Designing an antibody Fv against ArsD

The target is the arsenite efflux transporter metallochaperone ArsD from an unclassified Fusobacterium.

Target sequence: MKKISIFEPPLSNATGGCGVIVNPELLRITGIISALRNKGIEAERYNYVIDFKKFEENSIVKDFIEKNGVEKLPLVLVEDKIVKAGGYPTKEEILEWLGVSEEF

Starting heavy (HC) and light (LC) chains, each numbered sequentially: VH: EVQLVQSGGGLVKPGGSLRLSCAASGITFSGYSVSWVRQAPGKGLEWVSVILFTGYTFYADSVKGRFTISRDNSKNTLYLQMNSLRAEDTAVYYCARNKLSKKSDDNRDYWGQGTLVTVSS VL: DIQMTQSPSSLSASVGDRVTITCRASQSVGDDVNWYQQKPGKAPKLLIYAADNLESGVPSRFSGSGSETEFTLTISSLHPDDFATYYCQQDRYAPSFTFGQGTKVEIK

A model of the two together, with the target as the first chain:
Amino acid sequence: MKKISIFEPPLSNATGGCGVIVNPELLRITGIISALRNKGIEAERYNYVIDFKKFEENSIVKDFIEKNGVEKLPLVLVEDKIVKAGGYPTKEEILEWLGVSEEF
Amino acid sequence: EVQLVQSGGGLVKPGGSLRLSCAASGITFSGYSVSWVRQAPGKGLEWVSVILFTGYTFYADSVKGRFTISRDNSKNTLYLQMNSLRAEDTAVYYCARNKLSKKSDDNRDYWGQGTLVTVSS
Amino acid sequence: DIQMTQSPSSLSASVGDRVTITCRASQSVGDDVNWYQQKPGKAPKLLIYAADNLESGVPSRFSGSGSETEFTLTISSLHPDDFATYYCQQDRYAPSFTFGQGTKVEIK
Repeated sequence: MKKISIFEPPLSNATGGCGVIVNPELLRITGIISALRNKGIEAERYNYVIDFKKFEENSIVKDFIEKNGVEKLPLVLVEDKIVKAGGYPTKEEILEWLGVSEEF
Repeated sequence: EVQLVQSGGGLVKPGGSLRLSCAASGITFSGYSVSWVRQAPGKGLEWVSVILFTGYTFYADSVKGRFTISRDNSKNTLYLQMNSLRAEDTAVYYCARNKLSKKSDDNRDYWGQGTLVTVSS
Repeated sequence: DIQMTQSPSSLSASVGDRVTITCRASQSVGDDVNWYQQKPGKAPKLLIYAADNLESGVPSRFSGSGSETEFTLTISSLHPDDFATYYCQQDRYAPSFTFGQGTKVEIK
């Protein structure tokens, strides 16, 4: 079964906001990830500061950051392959990458 | 044969400064998180600072604003600049490149030999 | 900040005894707890990583267990070389790598 992982930049407020209005993009991706999980699809998000071990132990992600810098996050992986960098995926992109025809 | 060789310790008066160095051979610091950990005489281990593989730095509250961690990847060397030193900073300072969870082969736990810093009048 | 509290702070034991040391995190750290052994004048030595994984070269009498907030280091049969101070450490969150206060294991 295909797995999607999103490696997020240190400036993401999804995990560390003070209760102020969050970025709508982060709300959108939160909903998409939740819907994927409800379908039994392995979908993960990692914050670069909180989840630094996930970044460091993944050689693909580590090599990408060393070459391109954290400014090129978020980084999206499907089955250990980079499918997008510098932006969060759209629902349409995710459906295409995962080969899922059912809309959610 | 892996070595983390530390230097730069010694005796310094309160308010003074020291720079600790930790030079690695046989492993690389580039692409890894690297830390300073200290141990006051007769006390437990205290995490001091980390520089993540991405270059972001974090500090224990007790040293924020006084200590600066940095890394020179071309020299494979970790530094700790310690300013405004206080008596309570007296400790053996260790550098470490610690094992990541779930990696088993080429990512082992490495520590330097320790460097004594004594802050005394 | 995540506090790591070890129990006991010290214990006395004889060669051959089973020794158990516990560590409690102030909030969940998943399985991201390491155990270290330290002898006087030496750098800490990693024994257990990710709660229950034995580091290469560490004797099998050492084992770890637990998750979330409660963790245990067990020495099934104490050897003379095992008299040392033991530390738990969480490495899940930055500012990270908080250590427990240590447990000294002494000869009875």

All structures and binding outcomes here are computational estimates, and none has been measured.

Step 1. What does HC Phe53Asp, in CDR-H2, do to the starting design?

Prediction: Computed binding goes down, so the start remains the working design. The swap trades an aromatic ring for a small acid, possibly sacrificing useful hydrophobic surface, but neither version has a reliable pose in which to check this.

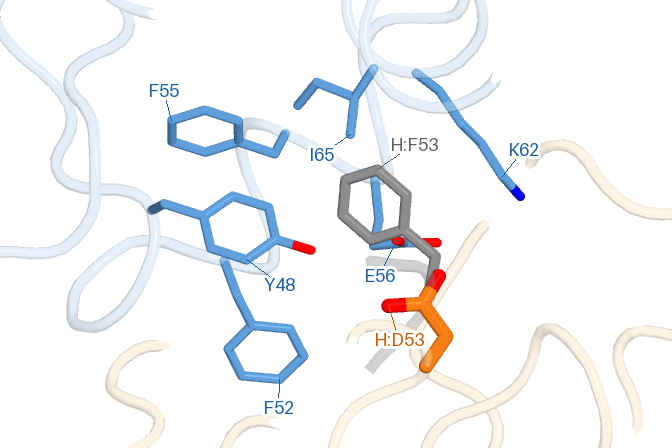
HC Phe53Asp, with the old side chain in gray, the new one in orange, and target residues including Tyr48, Phe55 and Glu56 in blue. Throughout, dashed lines are the polar contacts of just the one model drawn; only those that persist from model to model count as bonds in the text.

Step 2. How does LC Asp91Glu, in CDR-L3, fare?

Prediction: It underperforms in silico, and aspartate stays. Glutamate keeps the charge and adds a methylene, which suggests that reach matters here, although both poses are uncertain.

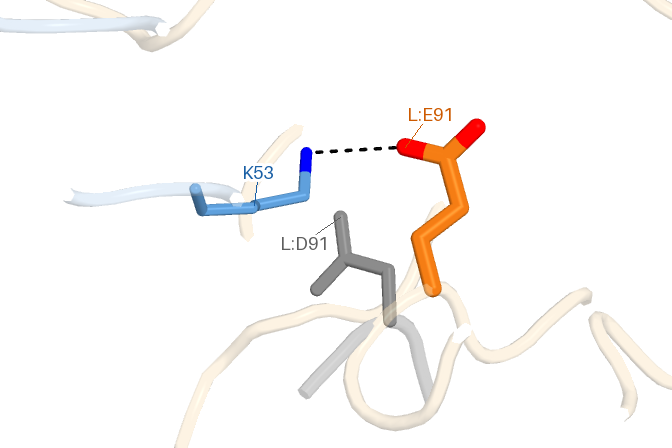
LC Asp91Glu beside target Lys53.

Step 3. What follows from LC Asp32Trp in CDR-L1?

Prediction: The calculation disfavors it, and it is dropped. Either the lost charge or the bulky indole could be responsible, and there is no dependable pose to settle which.

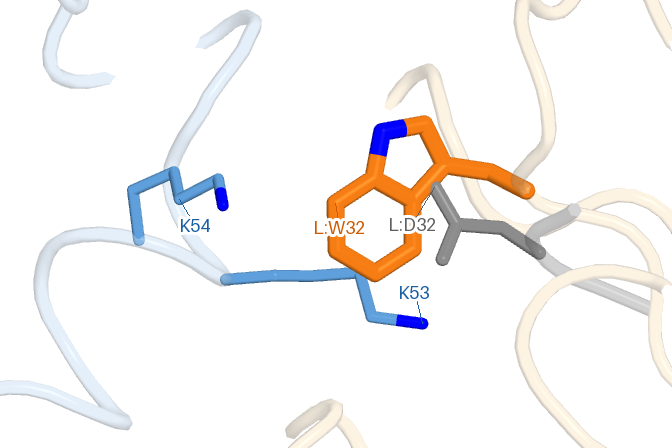
LC Asp32Trp with target Lys53 and Lys54.

Step 4. What happens when HC Gly31Asp (CDR-H1), HC Tyr56Trp (CDR-H2) and LC Asp32Tyr (CDR-L1) come together?

Prediction: The modelled interaction gets weaker, and none is kept. The binder's placement is still uncertain, and no single swap can be blamed. As in step 3, an aromatic replaces LC Asp32, so the result is at least consistent with a preference for the acid.

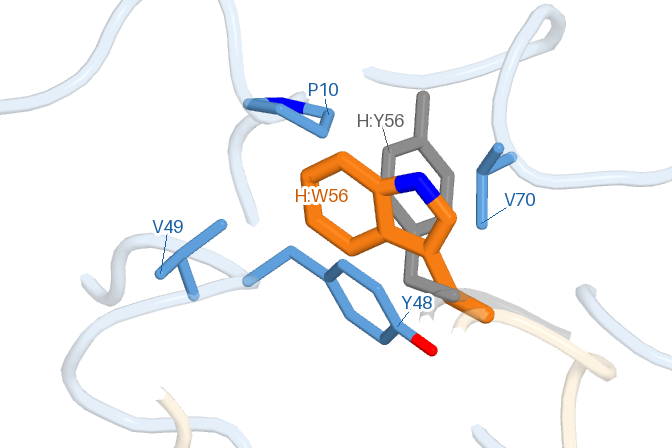
HC Tyr56Trp with target Pro10, Tyr48, Val49 and Val70.

Step 5. Does HC Tyr32Leu, in CDR-H1, change anything?

Prediction: Computed binding stays about level, and tyrosine remains. Exchanging the phenol for an aliphatic side chain seems to matter little, though there are no trustworthy contacts to compare.

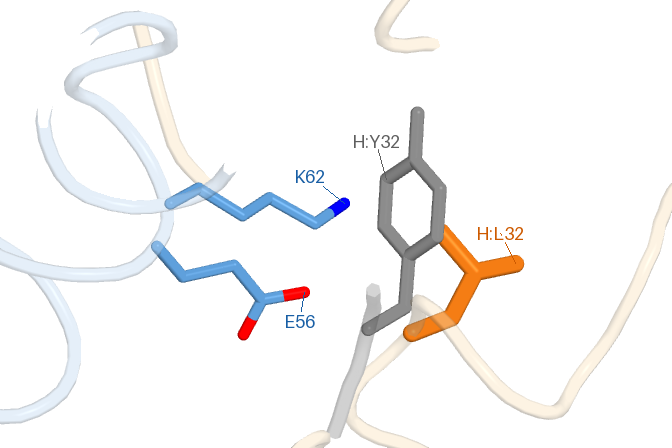
HC Tyr32Leu with target Glu56 and Lys62.

Step 6. What is the effect of HC Leu52Pro in CDR-H2?

Prediction: Computed binding goes up sharply, and this becomes the working design. Where the leucine version had no reliable pose, the proline now rests against target Phe52. Proline restricts the backbone and offers a compact nonpolar ring, so it may hold the loop in a shape that suits this aromatic part of ArsD.

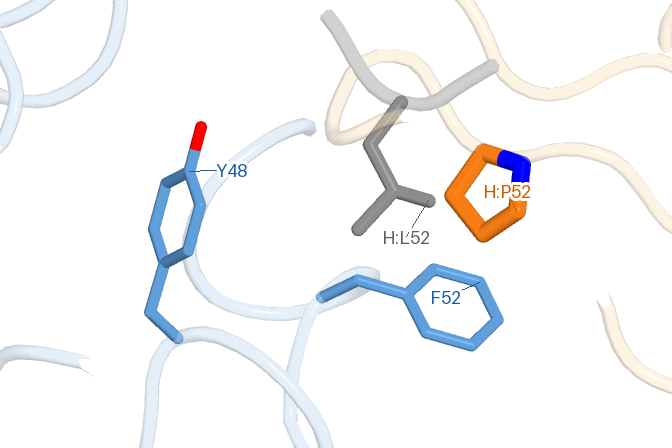
HC Leu52Pro beside target Tyr48 and Phe52.

Step 7. How does HC Ser30Arg, in CDR-H1, compare with the working design?

Prediction: It performs about equally in silico and is not adopted. Neither serine nor arginine keeps a lasting contact with the target, so the added positive charge apparently finds no partner.

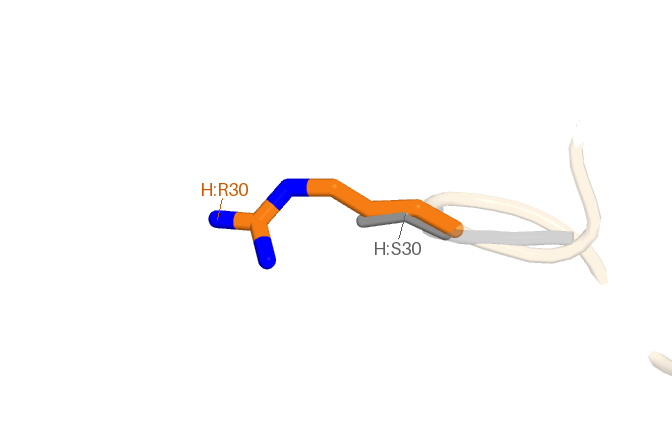
HC Ser30Arg, with no target residue near enough to draw.

Step 8. What does HC Ser101Leu do in CDR-H3?

Prediction: This variant is expected to be a much weaker binder, and serine stays. The serine hydrogen-bonds to target Glu57, whereas leucine only lies against that residue. Replacing a carboxylate's polar partner with hydrocarbon probably explains the loss, which comes despite a new hydrogen bond from the HC Phe53 backbone to target Glu56.

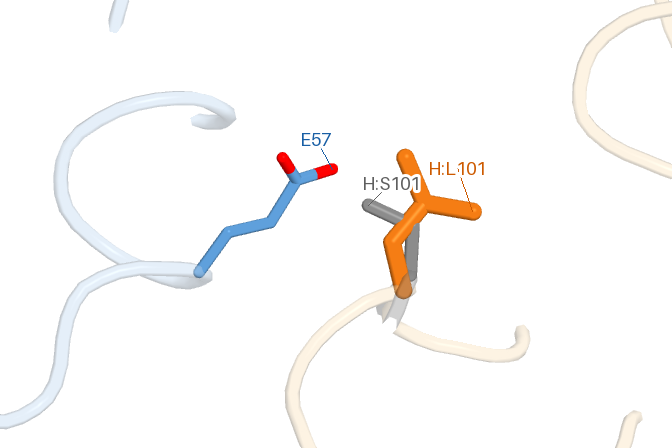
HC Ser101Leu beside target Glu57.

Step 9. What comes of combining HC Thr54Ala in CDR-H2 with LC Pro95Asp and LC Phe97Trp in CDR-L3?

Prediction: The combination is favored by the calculation, and all three swaps enter the working design. HC Thr54 sat against target Tyr48, while the smaller alanine only grazes target Tyr48, Ile65 and Val70. LC Asp95 meets target Val49, where proline had no persistent contact. LC Trp97 just brushes target Phe52, which the phenylalanine pressed against.

The pose also shifts. HC Pro52 gains packing and a backbone hydrogen bond with target Tyr48, and HC Phe53 reaches target Phe52. Meanwhile, HC Ser33 loses its hydrogen bonding to target Glu56, and HC Tyr56 leaves target Val49. The gain may come from this reseating, but it cannot be assigned to any one swap.

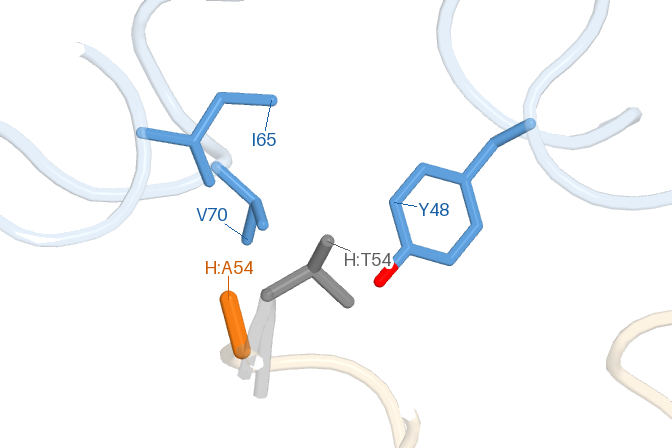
HC Thr54Ala with target Tyr48, Ile65 and Val70, the old binder superimposed on the new pose.

Step 10. How does the calculation treat HC Phe53Leu in CDR-H2?

Prediction: The modelled interaction is about as strong, and phenylalanine is retained. Its ring contacts target Tyr48, Phe52, Phe55, Glu56, Lys62 and Ile65. Leucine keeps the packing with target Phe55 and Glu56 and makes a backbone hydrogen bond to target Tyr48. Among other changes, HC Ser30 gains a hydrogen bond to target Glu66, while the HC Ser101 backbone loses its bond to target Glu56. These trades may cancel. Since aspartate underperforms here in the starting design, hydrophobicity may matter more than aromaticity.

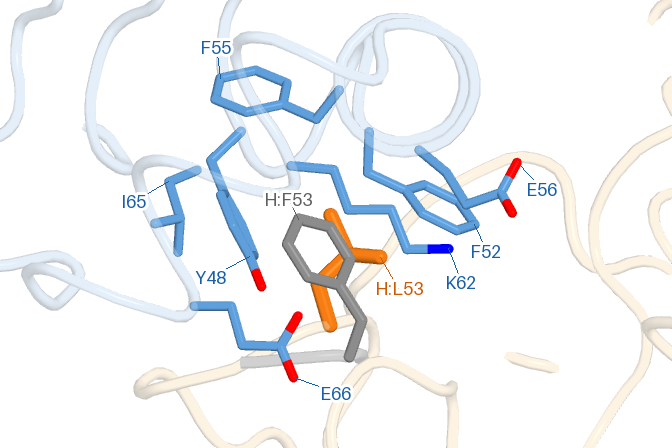
HC Phe53Leu among target residues including Tyr48, Phe52, Phe55 and Glu56.

Step 11. What about LC Ser96Asn in CDR-L3?

Prediction: Computed binding is essentially unchanged, so serine stays. Neither polar side chain steadily engages the target. Nearby LC Ala94 loses its packing with target Tyr48, at no evident cost.

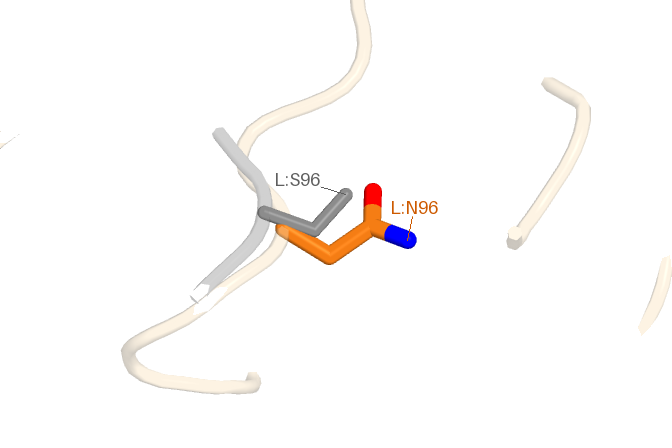
LC Ser96Asn, with no target residue within drawing range.

Step 12. Does LC Gly30Ser, in CDR-L1, make a difference?

Prediction: The calculation has no clear preference, and glycine remains. This position has no stable target contact in either version. HC Phe53 picks up packing against target Glu66, without a discernible benefit.

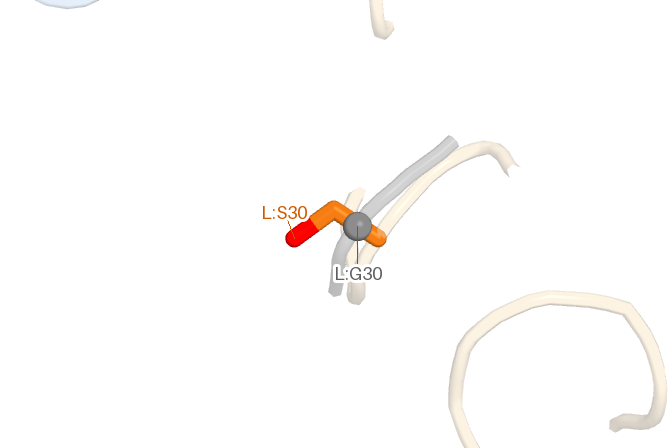
LC Gly30Ser, with no target residue close enough to show.

Step 13. What results from HC Ser33Asp in CDR-H1?

Prediction: It outperforms the working design in silico and is carried forward. Serine only skims target Phe52 and Glu56. Aspartate puts a negative charge near that same glutamate, which would normally repel it, so the local contacts do not explain the gain.

The benefit may be indirect. LC Asp32 gains a salt bridge to target Lys53, HC Phe53 meets target Glu66, and HC Ala54 settles against target Tyr48. These may outweigh the loss of the HC Pro52 backbone hydrogen bond to target Tyr48, and of packing by HC Pro52 and HC Phe53 against target Phe52.

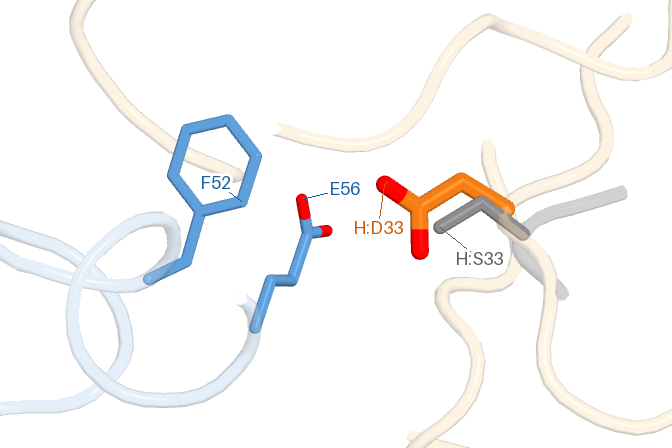
HC Ser33Asp beside target Phe52 and Glu56.

Step 14. How does HC Asp33Ile fare at that same position?

Prediction: The modelled interaction gets weaker, and aspartate is kept. Isoleucine removes the like-charge pairing and leans on target Phe52. HC Leu100 gains contact with target Phe52 and Lys53, and the HC Ala54 backbone hydrogen-bonds to target Tyr48. However, packing is lost between HC Phe53 and target Glu66, HC Ala54 and target Tyr48, and HC Ser101 and target Lys53. Together with step 13, this suggests that the position acts through the seating of the surrounding loops.

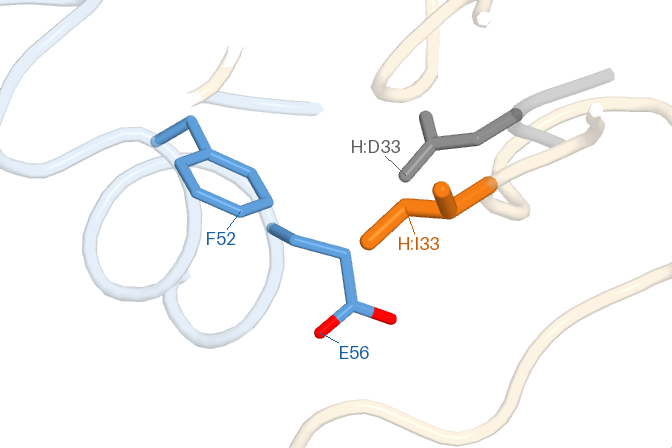
HC Asp33Ile beside target Phe52 and Glu56.

Step 15. What does HC Ala54Tyr do in CDR-H2?

Prediction: Computed binding holds about steady, and alanine stays. Alanine touches target Tyr48, whereas tyrosine hydrogen-bonds to that residue's backbone and spreads across target Tyr48, Phe52 and Phe55. However, HC Pro52 and HC Phe53 lose their packing with target Tyr48, and HC Phe53 also leaves target Glu66. The large ring seems to gain its contacts at its neighbors' expense.

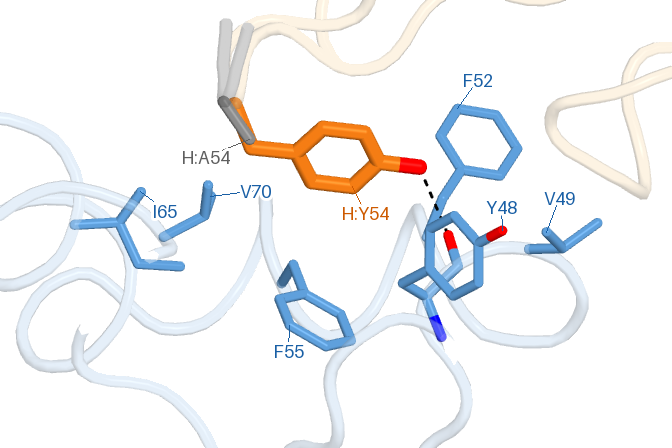
HC Ala54Tyr among target residues including Tyr48, Phe52 and Phe55.

The best design overall carries HC Ser33Asp, HC Leu52Pro, HC Thr54Ala, LC Pro95Asp and LC Phe97Trp. It is expected to be a much stronger binder than the start, and its interface is predicted with confidence.

Final sequence: VH: EVQLVQSGGGLVKPGGSLRLSCAASGITFSGYDVSWVRQAPGKGLEWVSVIPFAGYTFYADSVKGRFTISRDNSKNTLYLQMNSLRAEDTAVYYCARNKLSKKSDDNRDYWGQGTLVTVSS VL: DIQMTQSPSSLSASVGDRVTITCRASQSVGDDVNWYQQKPGKAPKLLIYAADNLESGVPSRFSGSGSETEFTLTISSLHPDDFATYYCQQDRYADSWTFGQGTKVEIK

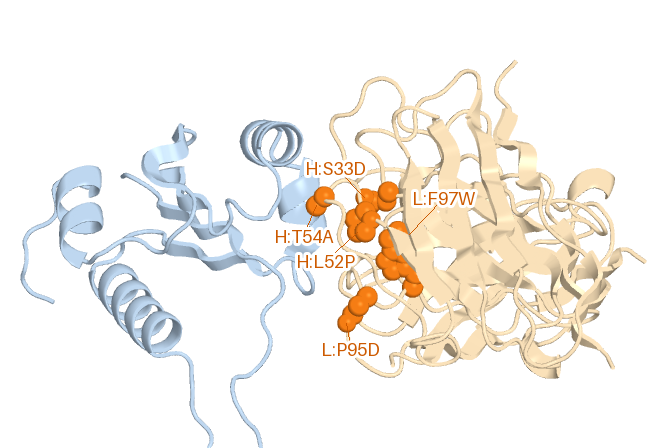
The whole final complex, with the target in pale blue, the binder in pale orange, and side chains that differ from the start as orange spheres.

The predictions favor a largely hydrophobic CDR-H2 against the surface around target Tyr48, Phe55 and Ile65. Proline at HC 52 gives the one large gain. HC 53 accepts phenylalanine or leucine, HC 54 accepts alanine or tyrosine, and the rings of HC Tyr56 and HC Phe58 also cover target Tyr48. Alongside them, LC Tyr93, Ala94, Asp95 and Trp97 together meet target Val49, Ile50 and Phe52, though their individual contributions are untested.

Around the target's charged helix, the predictions favor short polar side chains. LC Asp32 and LC Asp91 form salt bridges with target Lys53. HC Ser101, which hydrogen-bonds to target Glu57 in an earlier pose, ends up against target Lys53 with its backbone bonded to target Glu56. At HC 33, aspartate is preferred to serine and isoleucine despite the neighboring target acid.

The calculations argue most strongly against leucine at HC 101. They also disfavor aspartate at HC 53, glutamate at LC 91 and tryptophan at LC 32, although those comparisons rest on uncertain poses. The swaps at HC 30, LC 30 and LC 96, which lack steady target contacts, offer no predicted advantage.